The target is a bacterial ABM domain-containing protein.

Target sequence: MSLPANLVTIHPYFKAHAGTTFEQIEEVLREFVAATKTEPDCLFYEFTVNDDVVFCREGYPGGEATLHHLQNVGSVIAKMLTISDMIRLEFHGPAAEIDKLREPLAHLNPAWFVLHGGIER

Starting minibinder sequence: MFIRELRRLARELLSTDDEEERKRLAREIMDLVYEEFGGSANMSERTQEFFVGQPEINPEAVVHFALFQAVKNGMISEEEFEEELDSLFQ

Every structure and binding outcome described here is a computed prediction, with no affinity measurement behind it.

The first step combines T47R in the binder's third helix with F68H in its fourth. Thr47 rests against the target's Leu81 and hydrogen-bonds to Asp85 and the Met86 backbone, while Phe68 lies on the target's Thr82 and Ile83. The variant comes out far behind the starting design in the prediction and cannot be placed reliably on the target. Arginine may be too long for the threonine's niche, and histidine too polar to replace phenylalanine, but their effects cannot be separated.

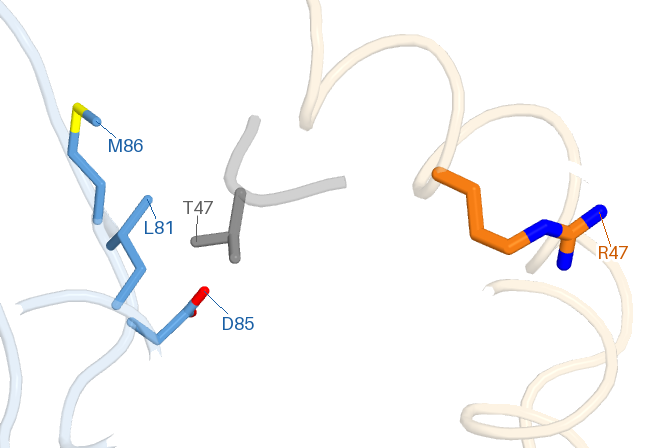
T47R near the target's Leu81, Asp85 and Met86, with the old side chain in gray, the new one in orange and target residues in blue. Throughout, dashed lines are the polar contacts of just the one model drawn; a bond that most other predictions lack is treated as absent in the text.

Next comes R46F, in the third helix. Arg46 hydrogen-bonds to the backbone of the target's Met86, Ile87, Leu108 and Asn109, and leans on Met86, Arg88 and Leu108. The edit is predicted to impair binding severely, and no dependable pose emerges. Arginine's guanidinium group can donate hydrogen bonds to several backbone carbonyls at once, a role that a phenyl ring presumably cannot take over.

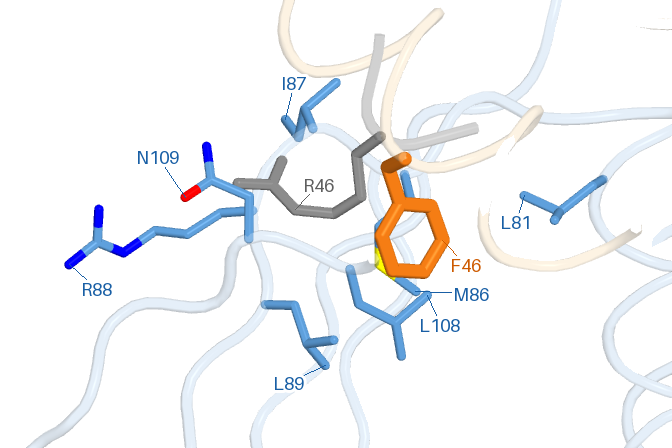
R46F with the target's Leu81, Met86 to Leu89, Leu108 and Asn109.

The third step pairs N42F with G53D. Asn42, in a binder loop, sits against the target's His17 and forms a backbone hydrogen bond with it; Gly53, in the third helix, only grazes the target's His107. In silico, the pair underperforms by a wide margin, leaving the binding mode uncertain. A bulky ring could disturb the loop, or aspartate could bring charge where there is little room.

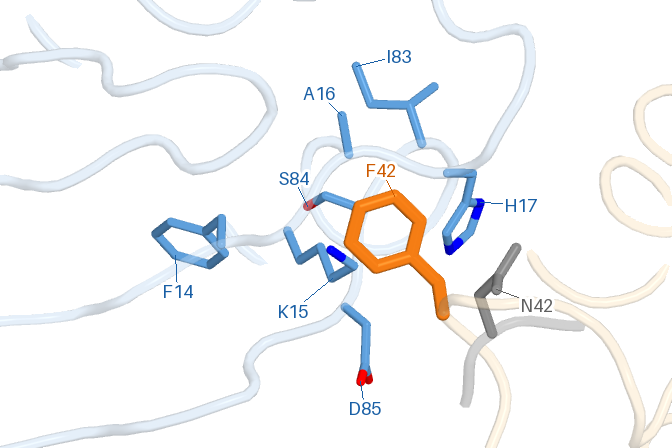
N42F beside the target's Phe14 to His17 and Ile83 to Asp85.

R46E puts an acid in place of the arginine that bonds to the target's backbone around Met86 and Leu108. It falls far behind the baseline in the prediction, without a trustworthy pose. Glutamate accepts hydrogen bonds, as backbone carbonyls do, so it is probably a poor partner for them.

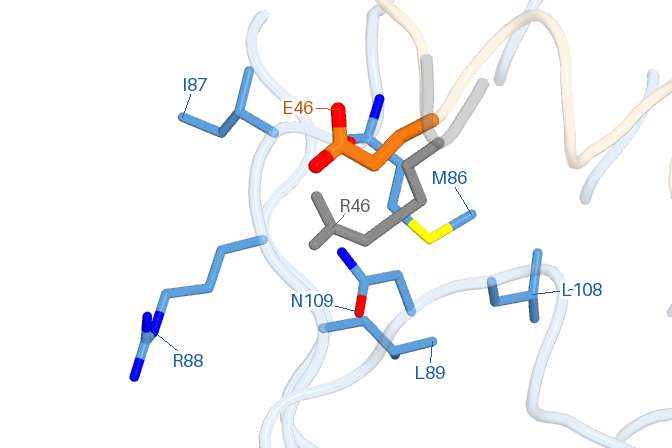
R46E with the target's Met86 to Leu89, Leu108 and Asn109.

In the fourth helix, Q69L replaces a glutamine that just brushes the target's His17 and Thr82. This edit is predicted to impair binding, so the starting design remains the baseline. Leu69 makes no lasting contact with the target. A polar side chain may suit this rim position better, though such faint contacts explain little.

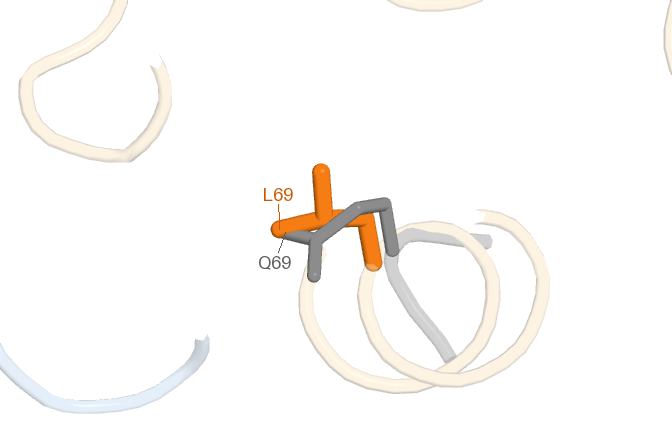
Q69L, with no target residue near enough to be drawn.

The sixth step brings together K23R and H64Y. Lys23, in the second helix, does not engage the target, and His64, in the fourth, has only a glancing contact with the target's Thr82. The variant comes out ahead in the prediction and becomes the baseline. Tyr64 now rests on Thr82 and Arg23 stays clear of the target, while the binder's Asn42 loses its packing against His17. The larger ring plausibly covers Thr82 better, although neither edit is tested alone.

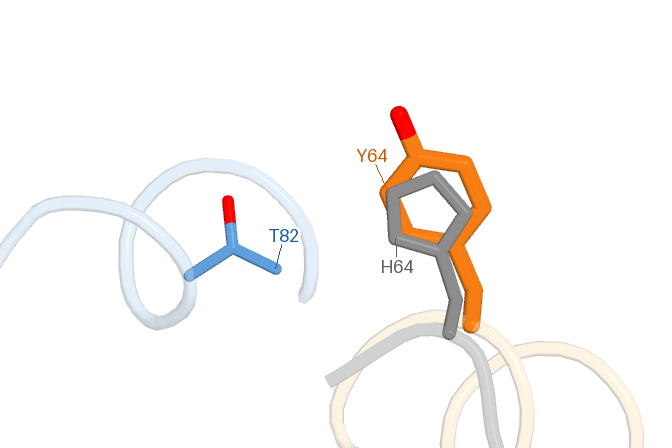
H64Y next to the target's Thr82.

On this new baseline, R46E is combined with E49L. Arg46 still bonds to the target's backbone, and Glu49, a turn along the third helix, skims the target's His107 and Leu108. The combination underperforms badly in silico and yields no credible complex. Since R46E alone has a similar effect on the starting design, the lost arginine is probably explanation enough, and little can be learned about Leu49.

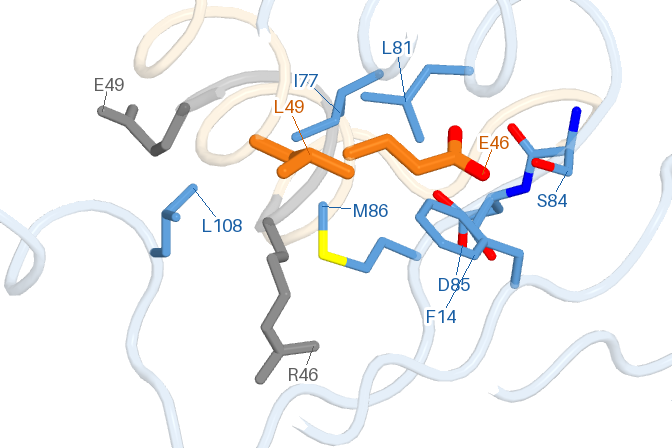
R46E and E49L, with target residues including Leu81, Asp85, Met86 and Leu108.

R46H offers histidine in exchange for the arginine that reaches the backbone of the target's Met86, Ile87, Leu108 and Asn109. The prediction puts it far behind, with its placement unresolved. Histidine can donate a hydrogen bond, but it is shorter and mostly neutral. Together with the phenylalanine and glutamate variants, this suggests that the site needs arginine's combination of reach, charge and donor groups.

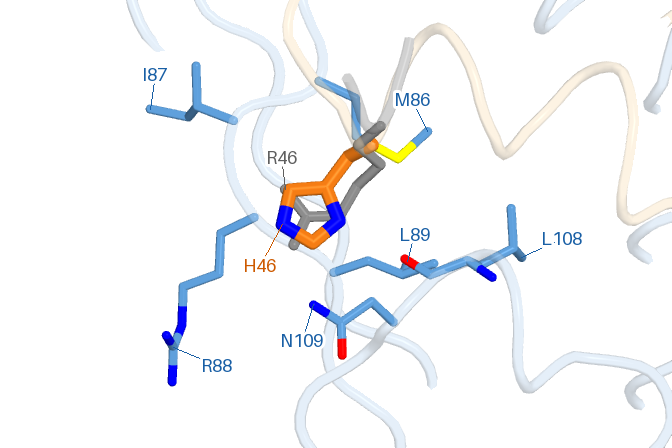
R46H with the target's Met86 to Leu89, Leu108 and Asn109.

The ninth step makes S44G and F65S. Ser44, in the loop before the third helix, hydrogen-bonds to the target's Asp85 through both backbone and side chain. Phe65, in the fourth helix, covers the target's Leu81 and Thr82. Together the edits are predicted to impair binding heavily, and the binder finds no well-defined position. One removes a hydroxyl and the other a broad hydrophobic surface, and either loss could be responsible.

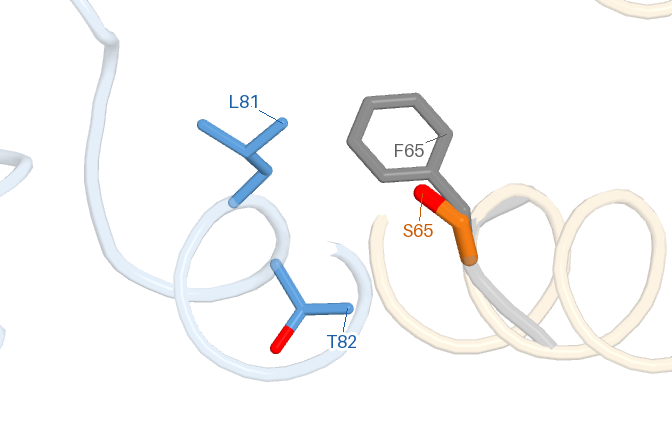
F65S near the target's Leu81 and Thr82.

S44R, made alone, exchanges the serine bonded to the target's Asp85 for a long, basic residue. It underperforms sharply in silico, and no reliable pose is found. Although arginine could in principle pair with the aspartate, the geometry seems to call for a short hydrogen-bond donor, which neither arginine nor glycine offers as a side chain.

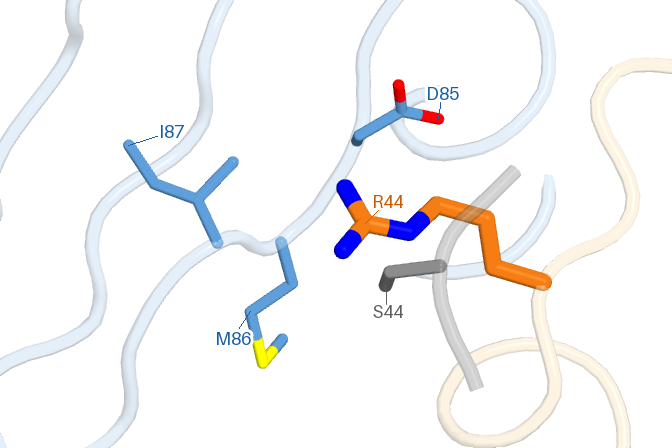
S44R with the target's Asp85, Met86 and Ile87.

The following step joins N42L to S44R, changing the loop residues that hydrogen-bond to the target's His17 and Asp85, respectively. This variant lands far behind in the prediction, its docking uncertain. S44R does as much on its own, so leucine at position 42 offers no visible rescue, and its separate effect is unknown.

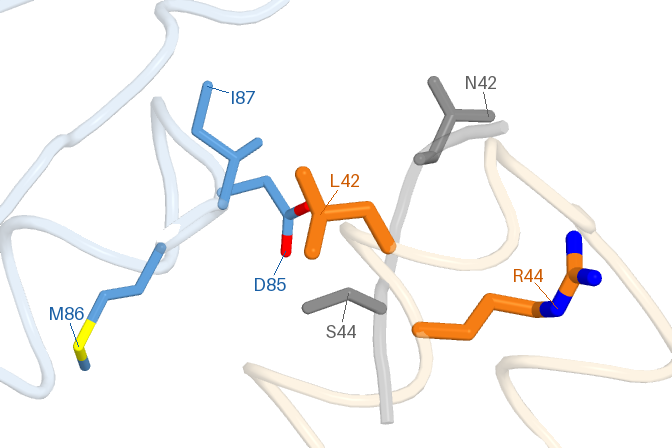
S44R and N42L, with the target's Asp85, Met86 and Ile87.

N58D alters the loop between the binder's third and fourth helices, where Asn58 has no persistent contact with the target. The edit is predicted to improve binding and is carried forward. Asp58 does not engage the target either, so the contacts do not explain the gain. Aspartate often stabilizes the start of a helix, and an indirect effect of that kind is possible.

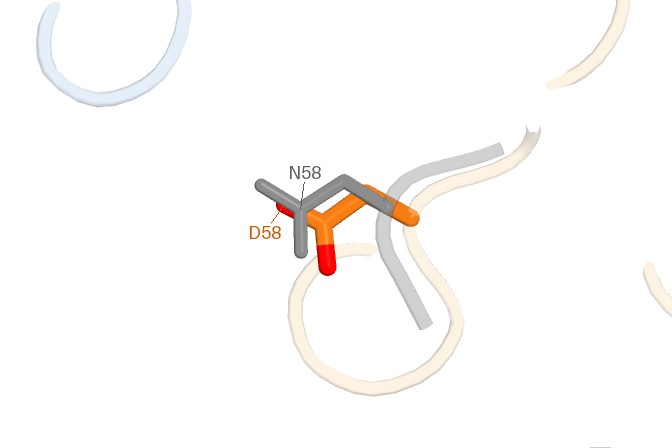
N58D, with no target residue close enough to appear.

The thirteenth step couples T47F with Y64K. Thr47 touches the target's Leu81 and hydrogen-bonds to Asp85 and the Met86 backbone, while Tyr64 lies on the target's Thr82. In the prediction the pair trails far behind, and no convincing complex forms. As in the first step, a large residue replaces Thr47, which hints that space there is tight, but the loss of the ring at position 64 may matter too.

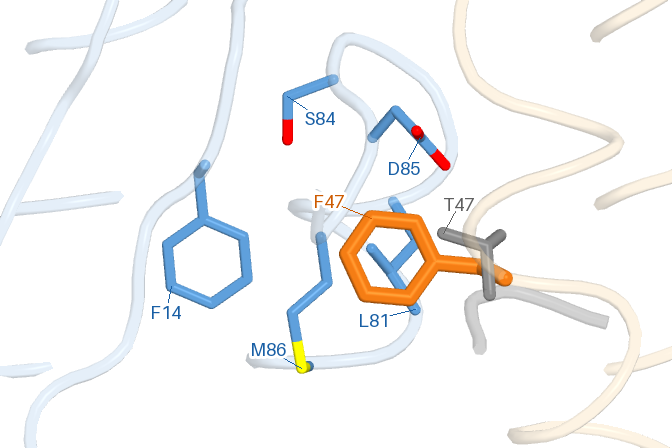
T47F among the target's Phe14, Leu81 and Ser84 to Met86.

Q54F and E56R both lie toward the end of the third helix. Gln54 makes only marginal contact with the target's His107, and Glu56 holds no regular contact. The variant outperforms the baseline by a wide margin in silico and replaces it. Phe54 settles on the target's Leu70, while Arg56 forms a salt bridge with the target's Glu103 and lies against Pro104.

The pose also shifts. The binder's Ile57 meets the target's Leu70 and Gln71, and the binder's Glu19 approaches the like-charged Glu103. In exchange, the binder's Ser44 gives up its backbone hydrogen bond to Asp85 and a bond to the Met86 backbone, and its Arg46 no longer leans on Met86. Covering a leucine with a ring and offering a base to an acid both make chemical sense, but the credit belongs to the pair.

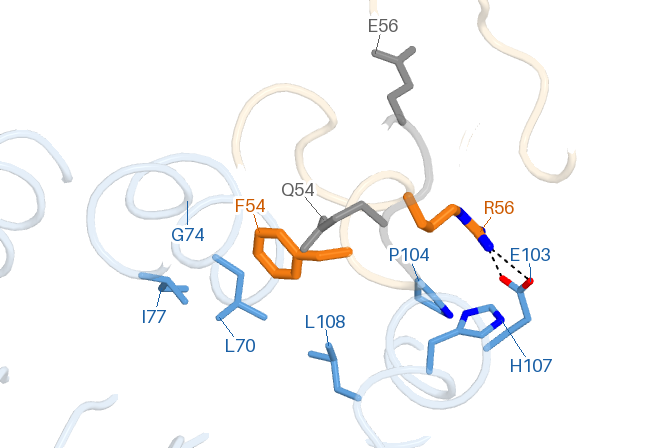
Q54F and E56R, with target residues including Leu70, Glu103, Pro104 and His107.

The next step introduces R22K and F68Y. Arg22, in the second helix, stays off the target, whereas Phe68 in the shifted pose rests on the target's Ala78 and Lys79. A large impairment of binding is predicted. Lys22 also stays off the target, and Tyr68 moves onto Thr82. The binder's Arg46, Glu49 and Tyr64 gain packing, but its Arg56 loses the salt bridge to Glu103 and its Asn42 the hydrogen bond to His17. The tyrosine is the likelier cause, being the edit at the interface.

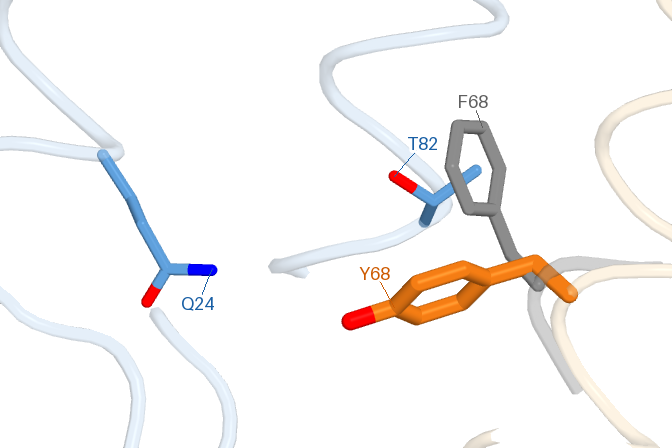
F68Y with the target's Gln24 and Thr82.

R4E and E19L change the first and second helices. Arg4 makes no sustained target contact, and Glu19 sits near the target's Glu103, acid beside acid. The variant comes out about level in the prediction, and the baseline is kept. Neither new residue engages the target. The like-charge pairing disappears without evident benefit, so it probably costs little, unless R4E masks a gain.

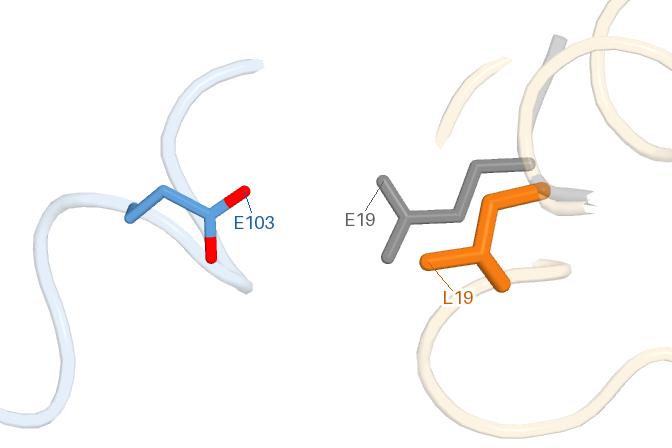
E19L and the target's Glu103.

In the seventeenth step, F51Y adds a hydroxyl and Y64F removes one. Phe51, in the third helix, lies on the target's Ala78 and Leu81, and Tyr64 now rests on the target's Ser75. The variant underperforms greatly in silico and has no dependable pose. A hydroxyl pressed against alanine and leucine could be costly, although the change at position 64 cannot be excluded.

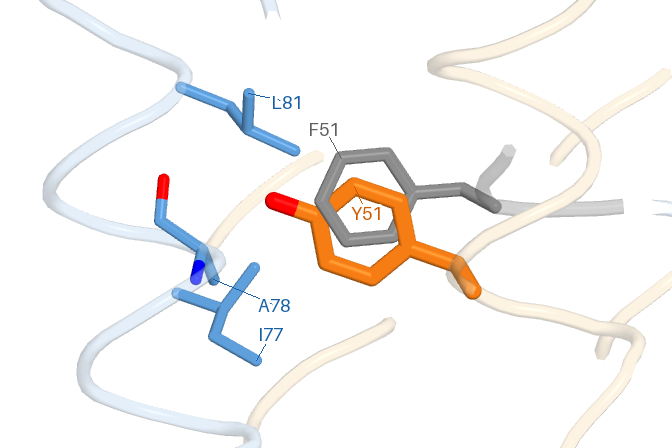
F51Y facing the target's Ile77, Ala78 and Leu81.

F68Y is then made alone, on the ring that covers the target's Ala78 and Lys79. It comes out far behind in the prediction, showing that this edit suffices without R22K. Tyr68 again moves to Thr82. The binder's Arg46, Glu49 and Tyr64 pick up contacts with the target's Met86, His107 and Lys79, respectively, but its Asn42 lets go of His17. The added hydroxyl apparently does not fit where the phenyl ring sits, and the surrounding contacts rearrange.

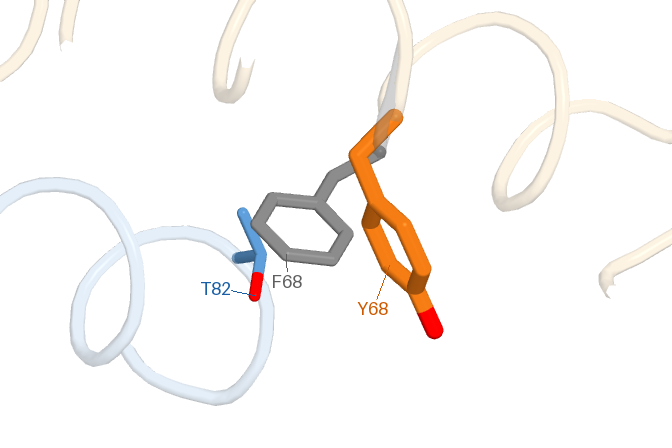
F68Y beside the target's Thr82.

Another step combines N42G with F68Y, editing the asparagine that touches and hydrogen-bonds to the target's His17 and the phenylalanine on the target's Ala78 and Lys79. The pair is predicted to impair binding greatly. Gly42 keeps the backbone hydrogen bond, which needs no side chain, and Tyr68 once more lies on Thr82. The pose shifts: the binder's Ser44 and Arg46 regain contacts around Asp85 and Met86, while its Arg56 leaves Glu103 and Pro104. F68Y probably accounts for the decline, with no sign that glycine compensates.

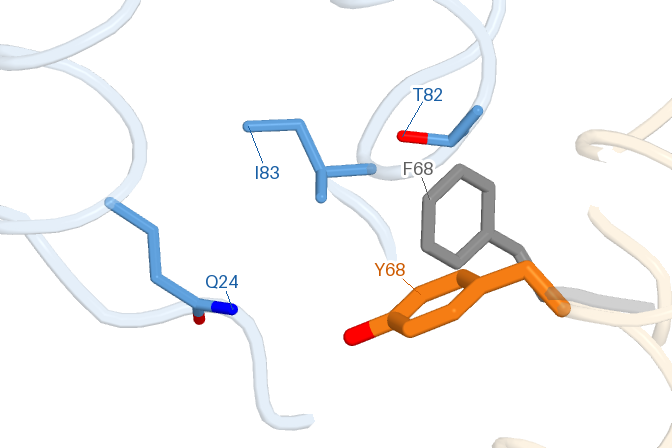
F68Y with the target's Gln24, Thr82 and Ile83.

The best design overall is therefore the baseline from the fourteenth step, carrying K23R, Q54F, E56R, N58D and H64Y. It comes out far ahead of the starting design in the prediction, and its interface is modelled with confidence.

Final sequence: MFIRELRRLARELLSTDDEEERRRLAREIMDLVYEEFGGSANMSERTQEFFVGFPRIDPEAVVYFALFQAVKNGMISEEEFEEELDSLFQ

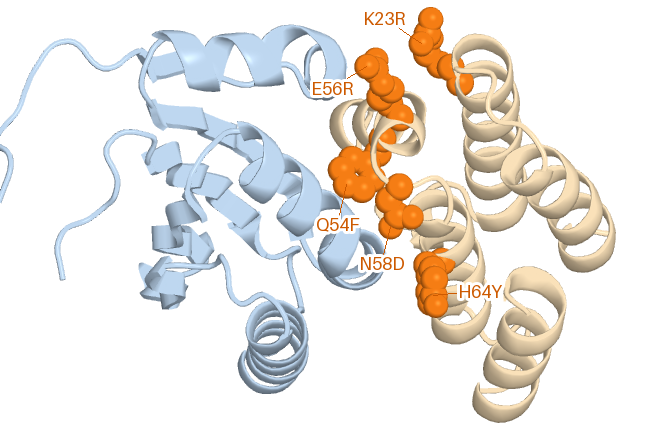
The whole final complex, with the target in pale blue, the binder in pale orange and side chains that differ from the start as orange spheres.

The predictions favor a binder that covers the target's helical surface from Leu70 to Thr82 with hydrophobic, mostly aromatic side chains. The binder's Phe50, Phe51 and Phe65 gather around the target's Leu81, Phe54 and Ile57 cover Leu70, Tyr64 rests on Ser75, and Phe68 lies on Ala78 and Lys79. Polar contacts flank this core. On one side, the binder's Asn42 bonds to the target's His17, Ser44 to Asp85 and Arg46 to the Met86 backbone; on the other, its Arg56 pairs with Glu103. Aspartate is favored at binder position 58, which touches the target's Gln71 in the final pose, and glutamine over leucine at position 69.

The clearest things to avoid, by these predictions, are replacing Arg46, putting arginine at position 44 and adding a hydroxyl to Phe68, though positions 44 and 46 are probed only in the earlier pose. Bulky residues at positions 42 and 47, tyrosine at 51 and serine at 65 are also suspect, but that evidence comes only from paired edits.